User: The target is heat shock factor-binding protein 1 from Osteoglossocephalai fish, and the binder is a nanobody, numbered sequentially along its chain.

Target: MAGSKSKAANDLTAVMETAMQTLQSKFQNLSDQIIAKLDEMGTRIDDLENNVADLMTQAGMEDKNKTKQVYLILVFALKLGRVHDQVLS

Starting binder: EVQLVESGGGLVQAGGSLRLSCAASGSTLSDSRNRWYRQAPGKQRELVASISSRGITIYVDSVKGRFTISRDNAENTLYLQMNSLKPEDTAVYYCWDYVYGNPPREYWGQGTQVTVSS

In silico complex, binder last:
Amino acid sequence: MAGSKSKAANDLTAVMETAMQTLQSKFQNLSDQIIAKLDEMGTRIDDLENNVADLMTQAGMEDKNKTKQVYLILVFALKLGRVHDQVLS
Amino acid sequence: EVQLVESGGGLVQAGGSLRLSCAASGSTLSDSRNRWYRQAPGKQRELVASISSRGITIYVDSVKGRFTISRDNAENTLYLQMNSLKPEDTAVYYCWDYVYGNPPREYWGQGTQVTVSS
Repeated sequence: MAGSKSKAANDLTAVMETAMQTLQSKFQNLSDQIIAKLDEMGTRIDDLENNVADLMTQAGMEDKNKTKQVYLILVFALKLGRVHDQVLS
Repeated sequence: EVQLVESGGGLVQAGGSLRLSCAASGSTLSDSRNRWYRQAPGKQRELVASISSRGITIYVDSVKGRFTISRDNAENTLYLQMNSLKPEDTAVYYCWDYVYGNPPREYWGQGTQVTVSS
């Protein structure tokens, strides 16, 4: 009688521990997938920044040296803007 | 053409350390985002760590605090320092480089095997 109750309590504890470990593993896997998707968005932002730089170069294709100077000045001026650092591209 | 060559993989006991290297040619790693991925048998390839051109690092939670991504600009080499290794870290590890352009191109190394024994 006592051994049977102790056995059942130990079995329940083992089931709960396994369930908790499974849940923790699933949350970690989901977190890792979310982080990966956020990093993919970082790559798309990087692409936008480079596309803007390319467009500025194309706009001044008649004088490539002036284009680089204008681009550097514009990027610098935008970065000096108050909150534009977080939306700069 | 861009070529990425991984090295530093091998067999290690649980709790041990390894450092992976990825030597790049045909591109400058520091101009772009670089990543380490891994693929365990029967599973999808998954992100491990990322470093931006500005040096901002990102780690998936399963490796955070144990792995460190870094880059040596003079040697044009990407690193992954792996500490406190677990059997769950057993996988083929891939170096990834992104080259901006129109269209942009991503490049992969051939992979290096990491096996963590219990």

How does this design sit?

Model: It lies along an acidic, helical stretch of the target. The binder's Arg33, Arg35 and Ser50 gather around target Asp39, while its CDR3 tyrosines, Tyr98 and Tyr100, cover target Thr43, Asp46, Asp47 and Asn50. Its framework meets target Gln28, Ser31, Asp32 and Ala36. Every structure and binding effect discussed here is a computed prediction, not a measurement.

User: The first round puts phenylalanine in place of Tyr98 and leucine in place of Tyr100. These tyrosines hydrogen-bond to target Asp47 and Asp46, respectively. Does that hurt or help binding?

Model: It is predicted to hurt greatly. No reliable pose emerges. Both hydroxyls disappear together, so this round cannot say which loss matters.

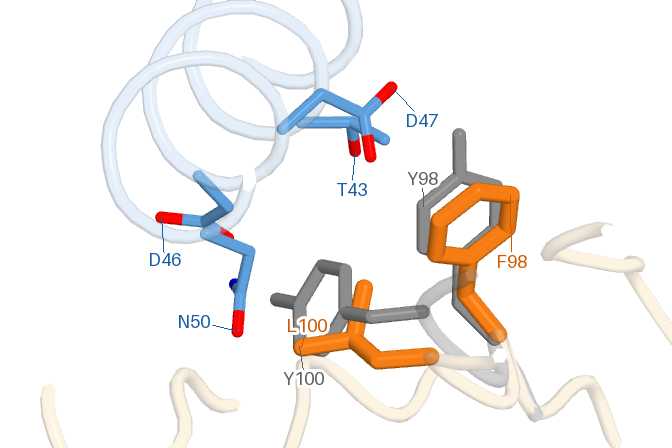
Phenylalanine at 98 and leucine at 100 near target Thr43, Asp46, Asp47 and Asn50, with old side chains gray, new ones orange and target residues blue. These views use one predicted model apiece and draw its polar contacts as dashes; the discussion ignores those that don't recur across predictions.

User: Arg54 in CDR2 forms a salt bridge with target Glu49. What is your best estimate for threonine in its place?

Model: Binding weakens, by this estimate, and the pose becomes uncertain. A short, neutral threonine probably cannot replace that long-reaching charge.

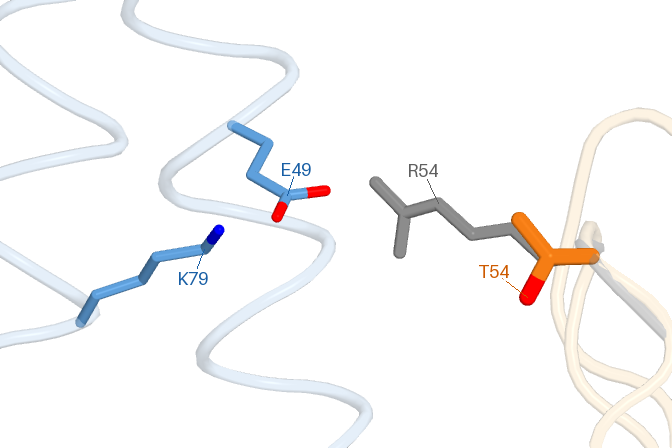
Threonine in place of Arg54, with target Glu49 and Lys79.

User: Suppose lysine were in place of Arg35, which bonds to target Asp39 and Thr43, and phenylalanine in place of Tyr100, which touches target Asp46 and Asn50. Would the binder be poorer?

Model: No, a better one is predicted, and it becomes the current lead. Lys35 keeps the salt bridge and the Thr43 hydrogen bond, and packs against Asp39, as does the binder's Leu47. Phe100 gives up its hydrogen bond but spreads over target Asp46, Asp47 and Asn50. Closer packing may explain the gain, though neither substitution can be credited alone.

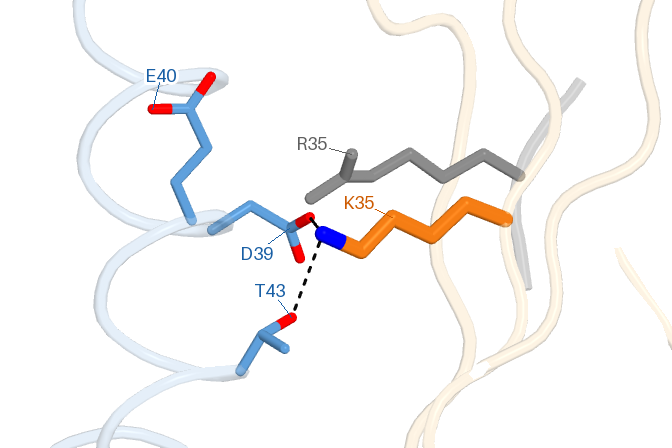
Lysine in place of Arg35, with target Asp39, Glu40 and Thr43.

User: Say whether tyrosine in place of Lys35, with leucine in place of Tyr59, hurts or helps. The lysine pairs with target Asp39, while Tyr59 only grazes target Ile35.

Model: It hurts badly in the prediction, leaving no trustworthy pose. The lost charge is the likelier cause, but the substitutions come together.

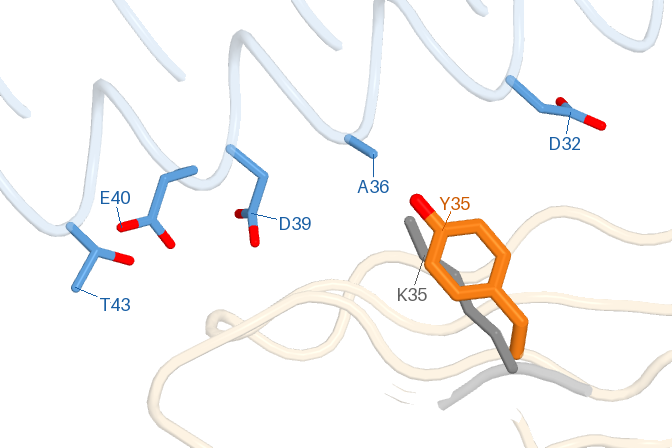
Tyrosine in place of Lys35, with target Asp39, Glu40 and Thr43 among its neighbours.

User: Thr57 in CDR2 brushes target Leu88 and Ser89. Would serine in its place strengthen, weaken or preserve binding?

Model: Preserve it, by this estimate, so the current lead stays. Ser57 makes no lasting contact, suggesting that this edge position contributes little.

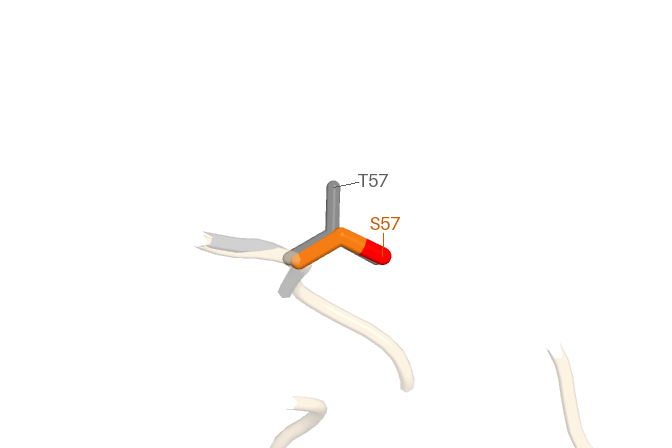
Serine in place of Thr57, with no target residue near enough to draw.

User: Suppose tryptophan were in place of Arg33, which bridges target Asp39, Asp46 and Asp85, and aspartate in place of Ser52, which skims Asp85. Would the binder be poorer?

Model: Yes, far poorer by prediction, with no dependable placement. Removing a positive charge and adding a negative one beside these aspartates plausibly turns attraction into repulsion.

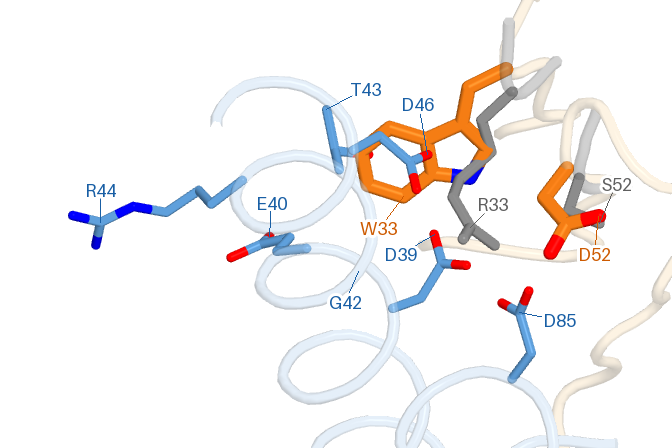
Tryptophan at 33 and aspartate at 52, with target residues including Asp39, Asp46 and Asp85.

User: Does leucine in place of Lys35, on its own, hurt or help? The lysine holds target Asp39 and Thr43.

Model: It is expected to hurt severely, and the complex no longer models convincingly. Leucine can pack but offers neither a salt bridge nor a hydrogen bond, so this position appears to need them.

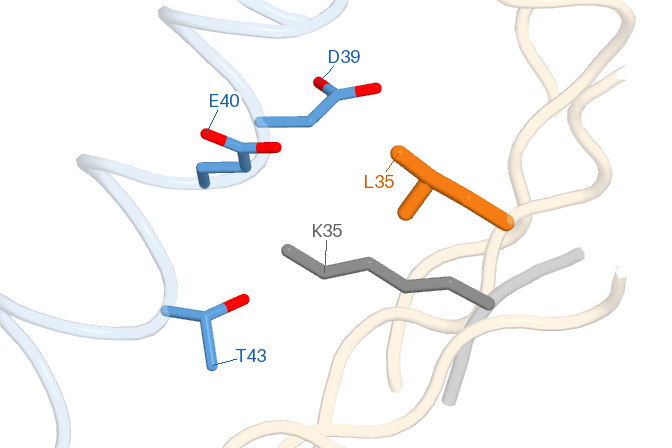
Leucine in place of Lys35, with target Asp39, Glu40 and Thr43.

User: Ser50 in CDR2 hydrogen-bonds to target Asp39. What is your estimate for alanine in its place?

Model: Binding weakens sharply, by this estimate. Ala50 hardly reaches Asp39, and new packing between the binder's Arg33 and target Thr43 does not compensate. A carboxylate covered by a binder needs polar partners, and the hydroxyl is probably one of them.

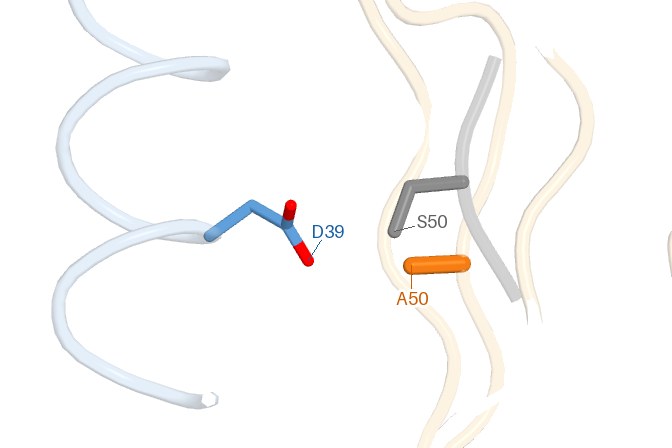
Alanine in place of Ser50, with target Asp39.

User: Suppose only phenylalanine were in place of Tyr98, which rests on target Thr43 and hydrogen-bonds to Asp47. Would the binder be poorer?

Model: Yes, a much poorer one is predicted, without a credible pose. Only a hydroxyl is removed, which suggests that target Asp47 needs a polar partner here.

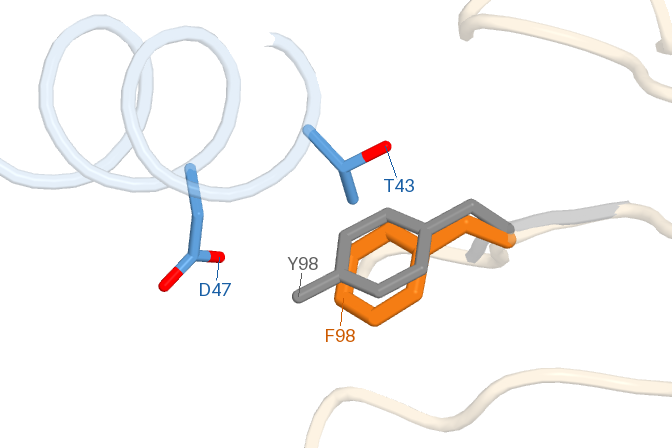
Phenylalanine in place of Tyr98, with target Thr43 and Asp47.

User: Say whether arginine in place of that same Tyr98, with its contacts to target Thr43 and Asp47, hurts or helps.

Model: It helps, as modelled, and this becomes the current lead. Arg98 still packs against Thr43 and now forms a salt bridge with Asp47. A charged partner seems to suit the aspartate better than a hydroxyl does.

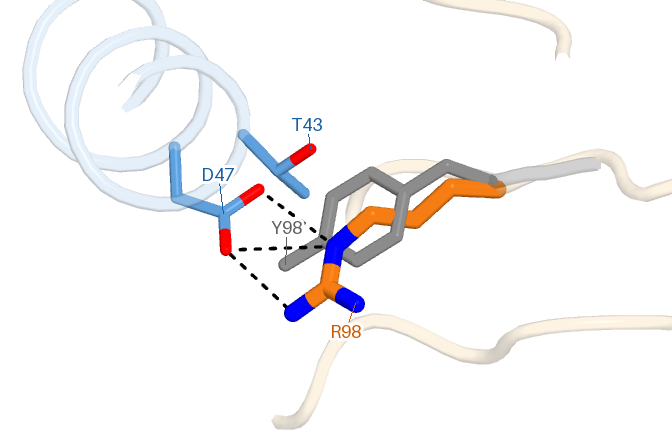
Arginine in place of Tyr98, with target Thr43 and Asp47.

User: Phe100 lies across target Asp46, Asp47 and Asn50. Would isoleucine in its place strengthen, weaken or preserve binding?

Model: Weaken it, by this estimate. Ile100 keeps only Asn50, probably because a branched side chain covers less of the helix than a flat ring.

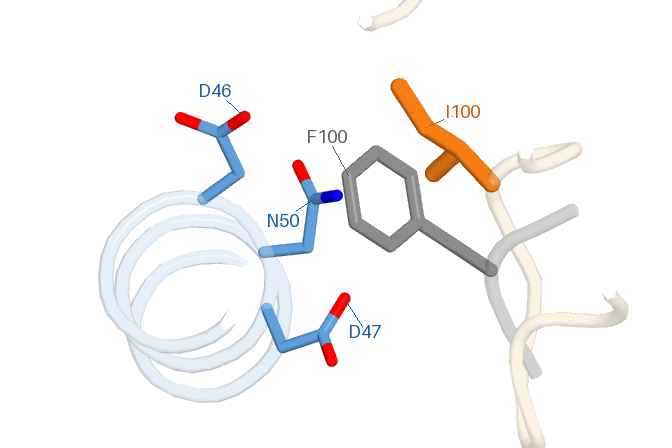
Isoleucine in place of Phe100, with target Asp46, Asp47 and Asn50.

User: Suppose tyrosine were in place of Lys35, lysine in place of Ser50 and tyrosine in place of Arg98. The first two bond to target Asp39, the third to Asp47. Would the binder be poorer?

Model: Yes, far poorer in the prediction, and its position is unresolved. Two salt bridges and the serine hydroxyl go at once, and a lysine at 50 apparently cannot make up for them.

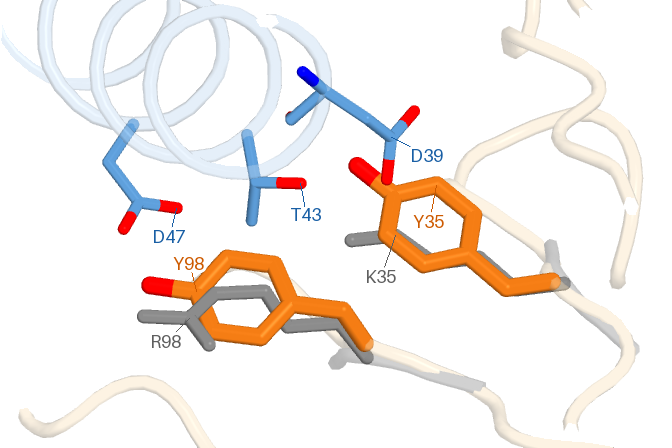
Tyrosines in place of Lys35 and Arg98, with target Asp39, Thr43 and Asp47.

User: Take lysine in place of Arg33, arginine in place of Lys35 and glycine in place of Phe100. Arg33 bridges target Asp39 and Asp46, Lys35 pairs with Asp39, and Phe100 spans Asp46, Asp47 and Asn50. Does this hurt or help?

Model: It is predicted to hurt greatly. Both basic residues still reach Asp39, but Lys33 misses Asp46, Gly100 holds nothing steadily, and the binder's Leu47 leaves Asp39. Losing both holds on Asp46 may be part of the cost.

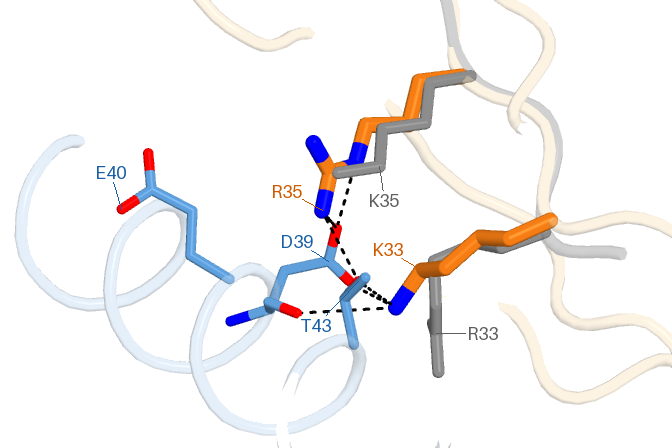
Lysine at 33 and arginine at 35, with target Asp39, Glu40 and Thr43.

User: What is your estimate for lysine in place of Arg98 and leucine in place of Phe100? The arginine touches target Thr43 and Asp47, and the ring covers Asp46, Asp47 and Asn50.

Model: Binding weakens, by this estimate. Lys98 keeps the salt bridge but loses Thr43, and Leu100 touches only Asn50. The isoleucine result makes the missing ring a plausible cause.

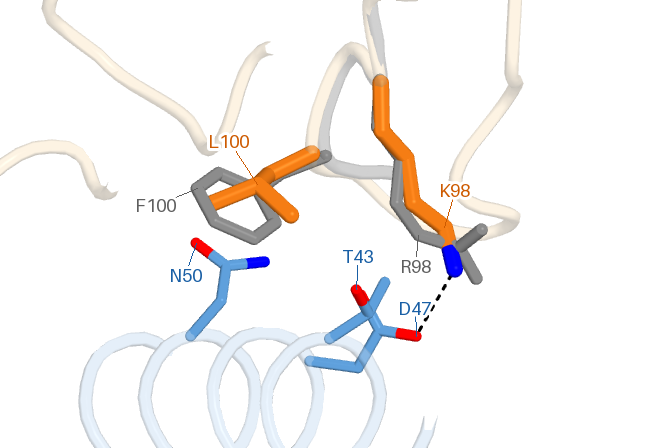
Lysine at 98 and leucine at 100, with target Thr43, Asp47 and Asn50.

User: Suppose valine were in place of Ile58, histidine in place of Tyr59 and histidine in place of Pro104. The first two lightly touch target Ile35, with Ile58 also near Asp39, and the proline grazes target Asp47. Would the binder be poorer?

Model: No, it is predicted to be better, and all three carry into the current lead. His104 in CDR3 packs against target Asp47 and Asn50 and hydrogen-bonds to Asn51, while Val58 and His59 stay peripheral. The binder's Trp96 takes over Thr43 from Arg98, and its Val60 gains target Ile35. His104 is the likeliest contributor, though it is not tested alone.

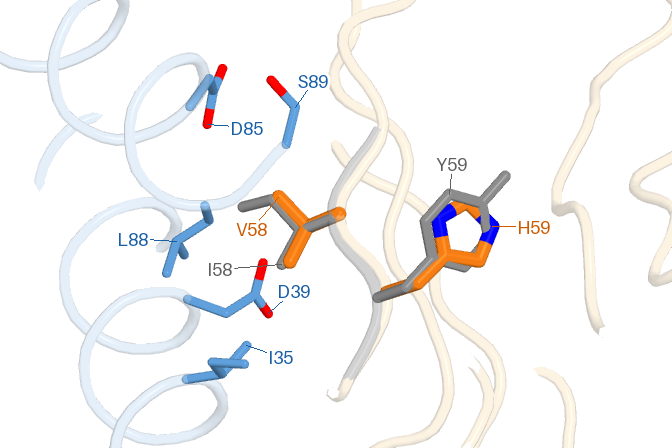
Valine at 58 and histidine at 59, with target Ile35, Asp39, Asp85, Leu88 and Ser89.

User: Say whether tryptophan in place of Val58, threonine in place of Trp96 and leucine in place of His104 hurt or help. Val58 skims target Ile35, Asp39, Asp85 and Ser89, Trp96 rests on Thr43, and His104 bonds to Asn51.

Model: They hurt badly, by prediction, and no convincing pose remains. Crowding at 58, lost packing at 96 and a lost hydrogen bond at 104 could each contribute.

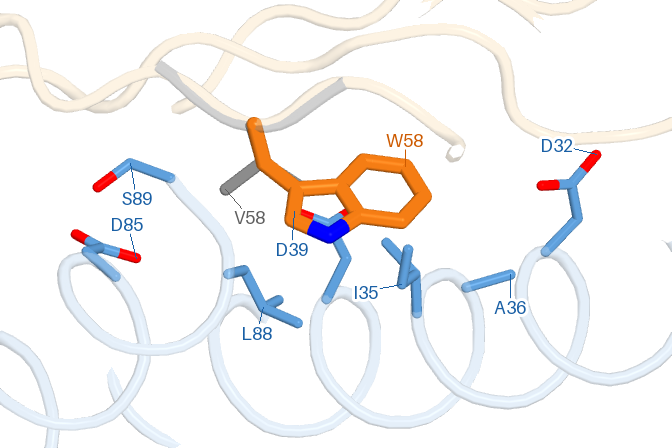
Tryptophan in place of Val58, with target residues including Ile35, Asp39 and Leu88.

User: What about leucine in place of Val58 and serines in place of Arg98 and Phe100? The valine makes glancing contacts, the arginine pairs with target Asp47, and the ring covers Asp46, Asp47 and Asn50.

Model: Binding weakens greatly, by this estimate. Leu58 packs against target Ile35, Asp39 and Leu88, and Ser100 hydrogen-bonds to Asn50, but Ser98 has no stable partner. The binder's Trp96 and His104 also lose contacts. The local gains seem unable to offset a loosened CDR3.

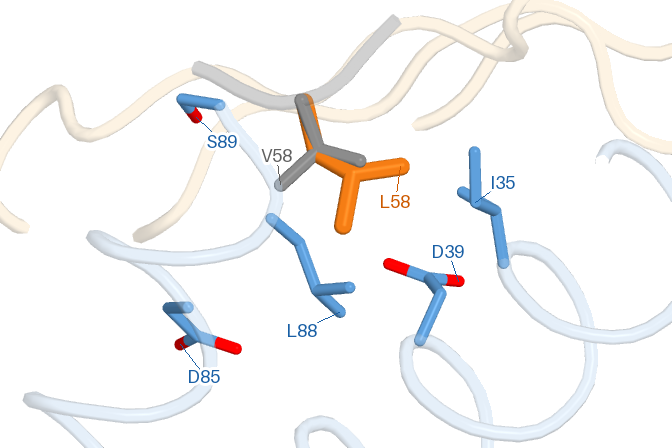
Leucine in place of Val58, with target residues including Ile35, Asp39 and Leu88.

User: Suppose lysine were in place of Arg54, which now sits near the like-charged target Arg82, and isoleucine in place of the lightly touching Val58. Would the binder be poorer?

Model: No, it is predicted to be about as good, so the current lead stands. Lys54 has no consistent contact, and Ile58 just brushes target Ile35 and Asp39. Both positions appear to tolerate conservative changes.

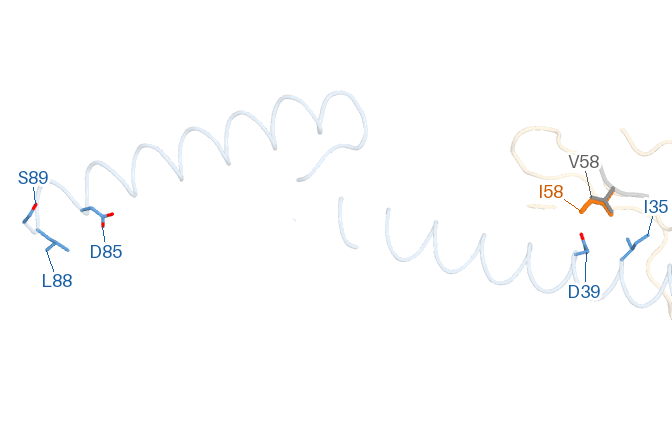
Isoleucine in place of Val58, with target Ile35, Asp39, Asp85, Leu88 and Ser89.

User: Which design is best overall?

Model: The one carrying Lys35, Val58, His59, Arg98, Phe100 and His104. It is predicted to bind far better than the start, although its modelled interface is only moderately certain.

Final binder: EVQLVESGGGLVQAGGSLRLSCAASGSTLSDSRNKWYRQAPGKQRELVASISSRGITVHVDSVKGRFTISRDNAENTLYLQMNSLKPEDTAVYYCWDRVFGNPHREYWGQGTQVTVSS

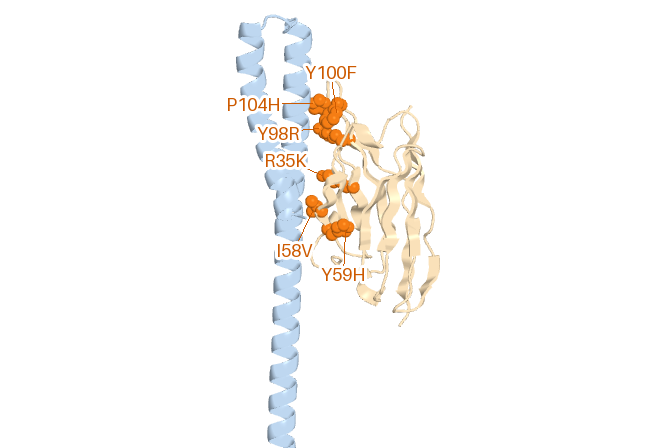
The final complex, with the target pale blue, the binder pale orange and the side chains that differ from the start as orange spheres.

User: What does this target want from a binder?

Model: The predictions favor positive charges and hydrogen-bond donors along its acidic helix. Target Asp39 is central, held by the binder's Arg33, a basic residue at 35 and the small hydroxyl of Ser50. Arg33 also reaches target Asp46 and Asp85. Target Asp47 wants a polar partner at binder position 98, with arginine preferred over tyrosine, and an aromatic ring at 100 covers it along with Asp46 and Asn50.

The binder's Trp96 and His104 add contacts with target Thr43 and Asn51, and its framework residues 47 and 60 to 62 support the other end, though none is tested alone. Positions 57 and 58 accept modest changes.

The predictions argue against nonpolar side chains at 35, 50 or 98, against trading the ring at 100 for something smaller, and, less certainly, against a short neutral residue at 54 or added negative charge beside the target's aspartates.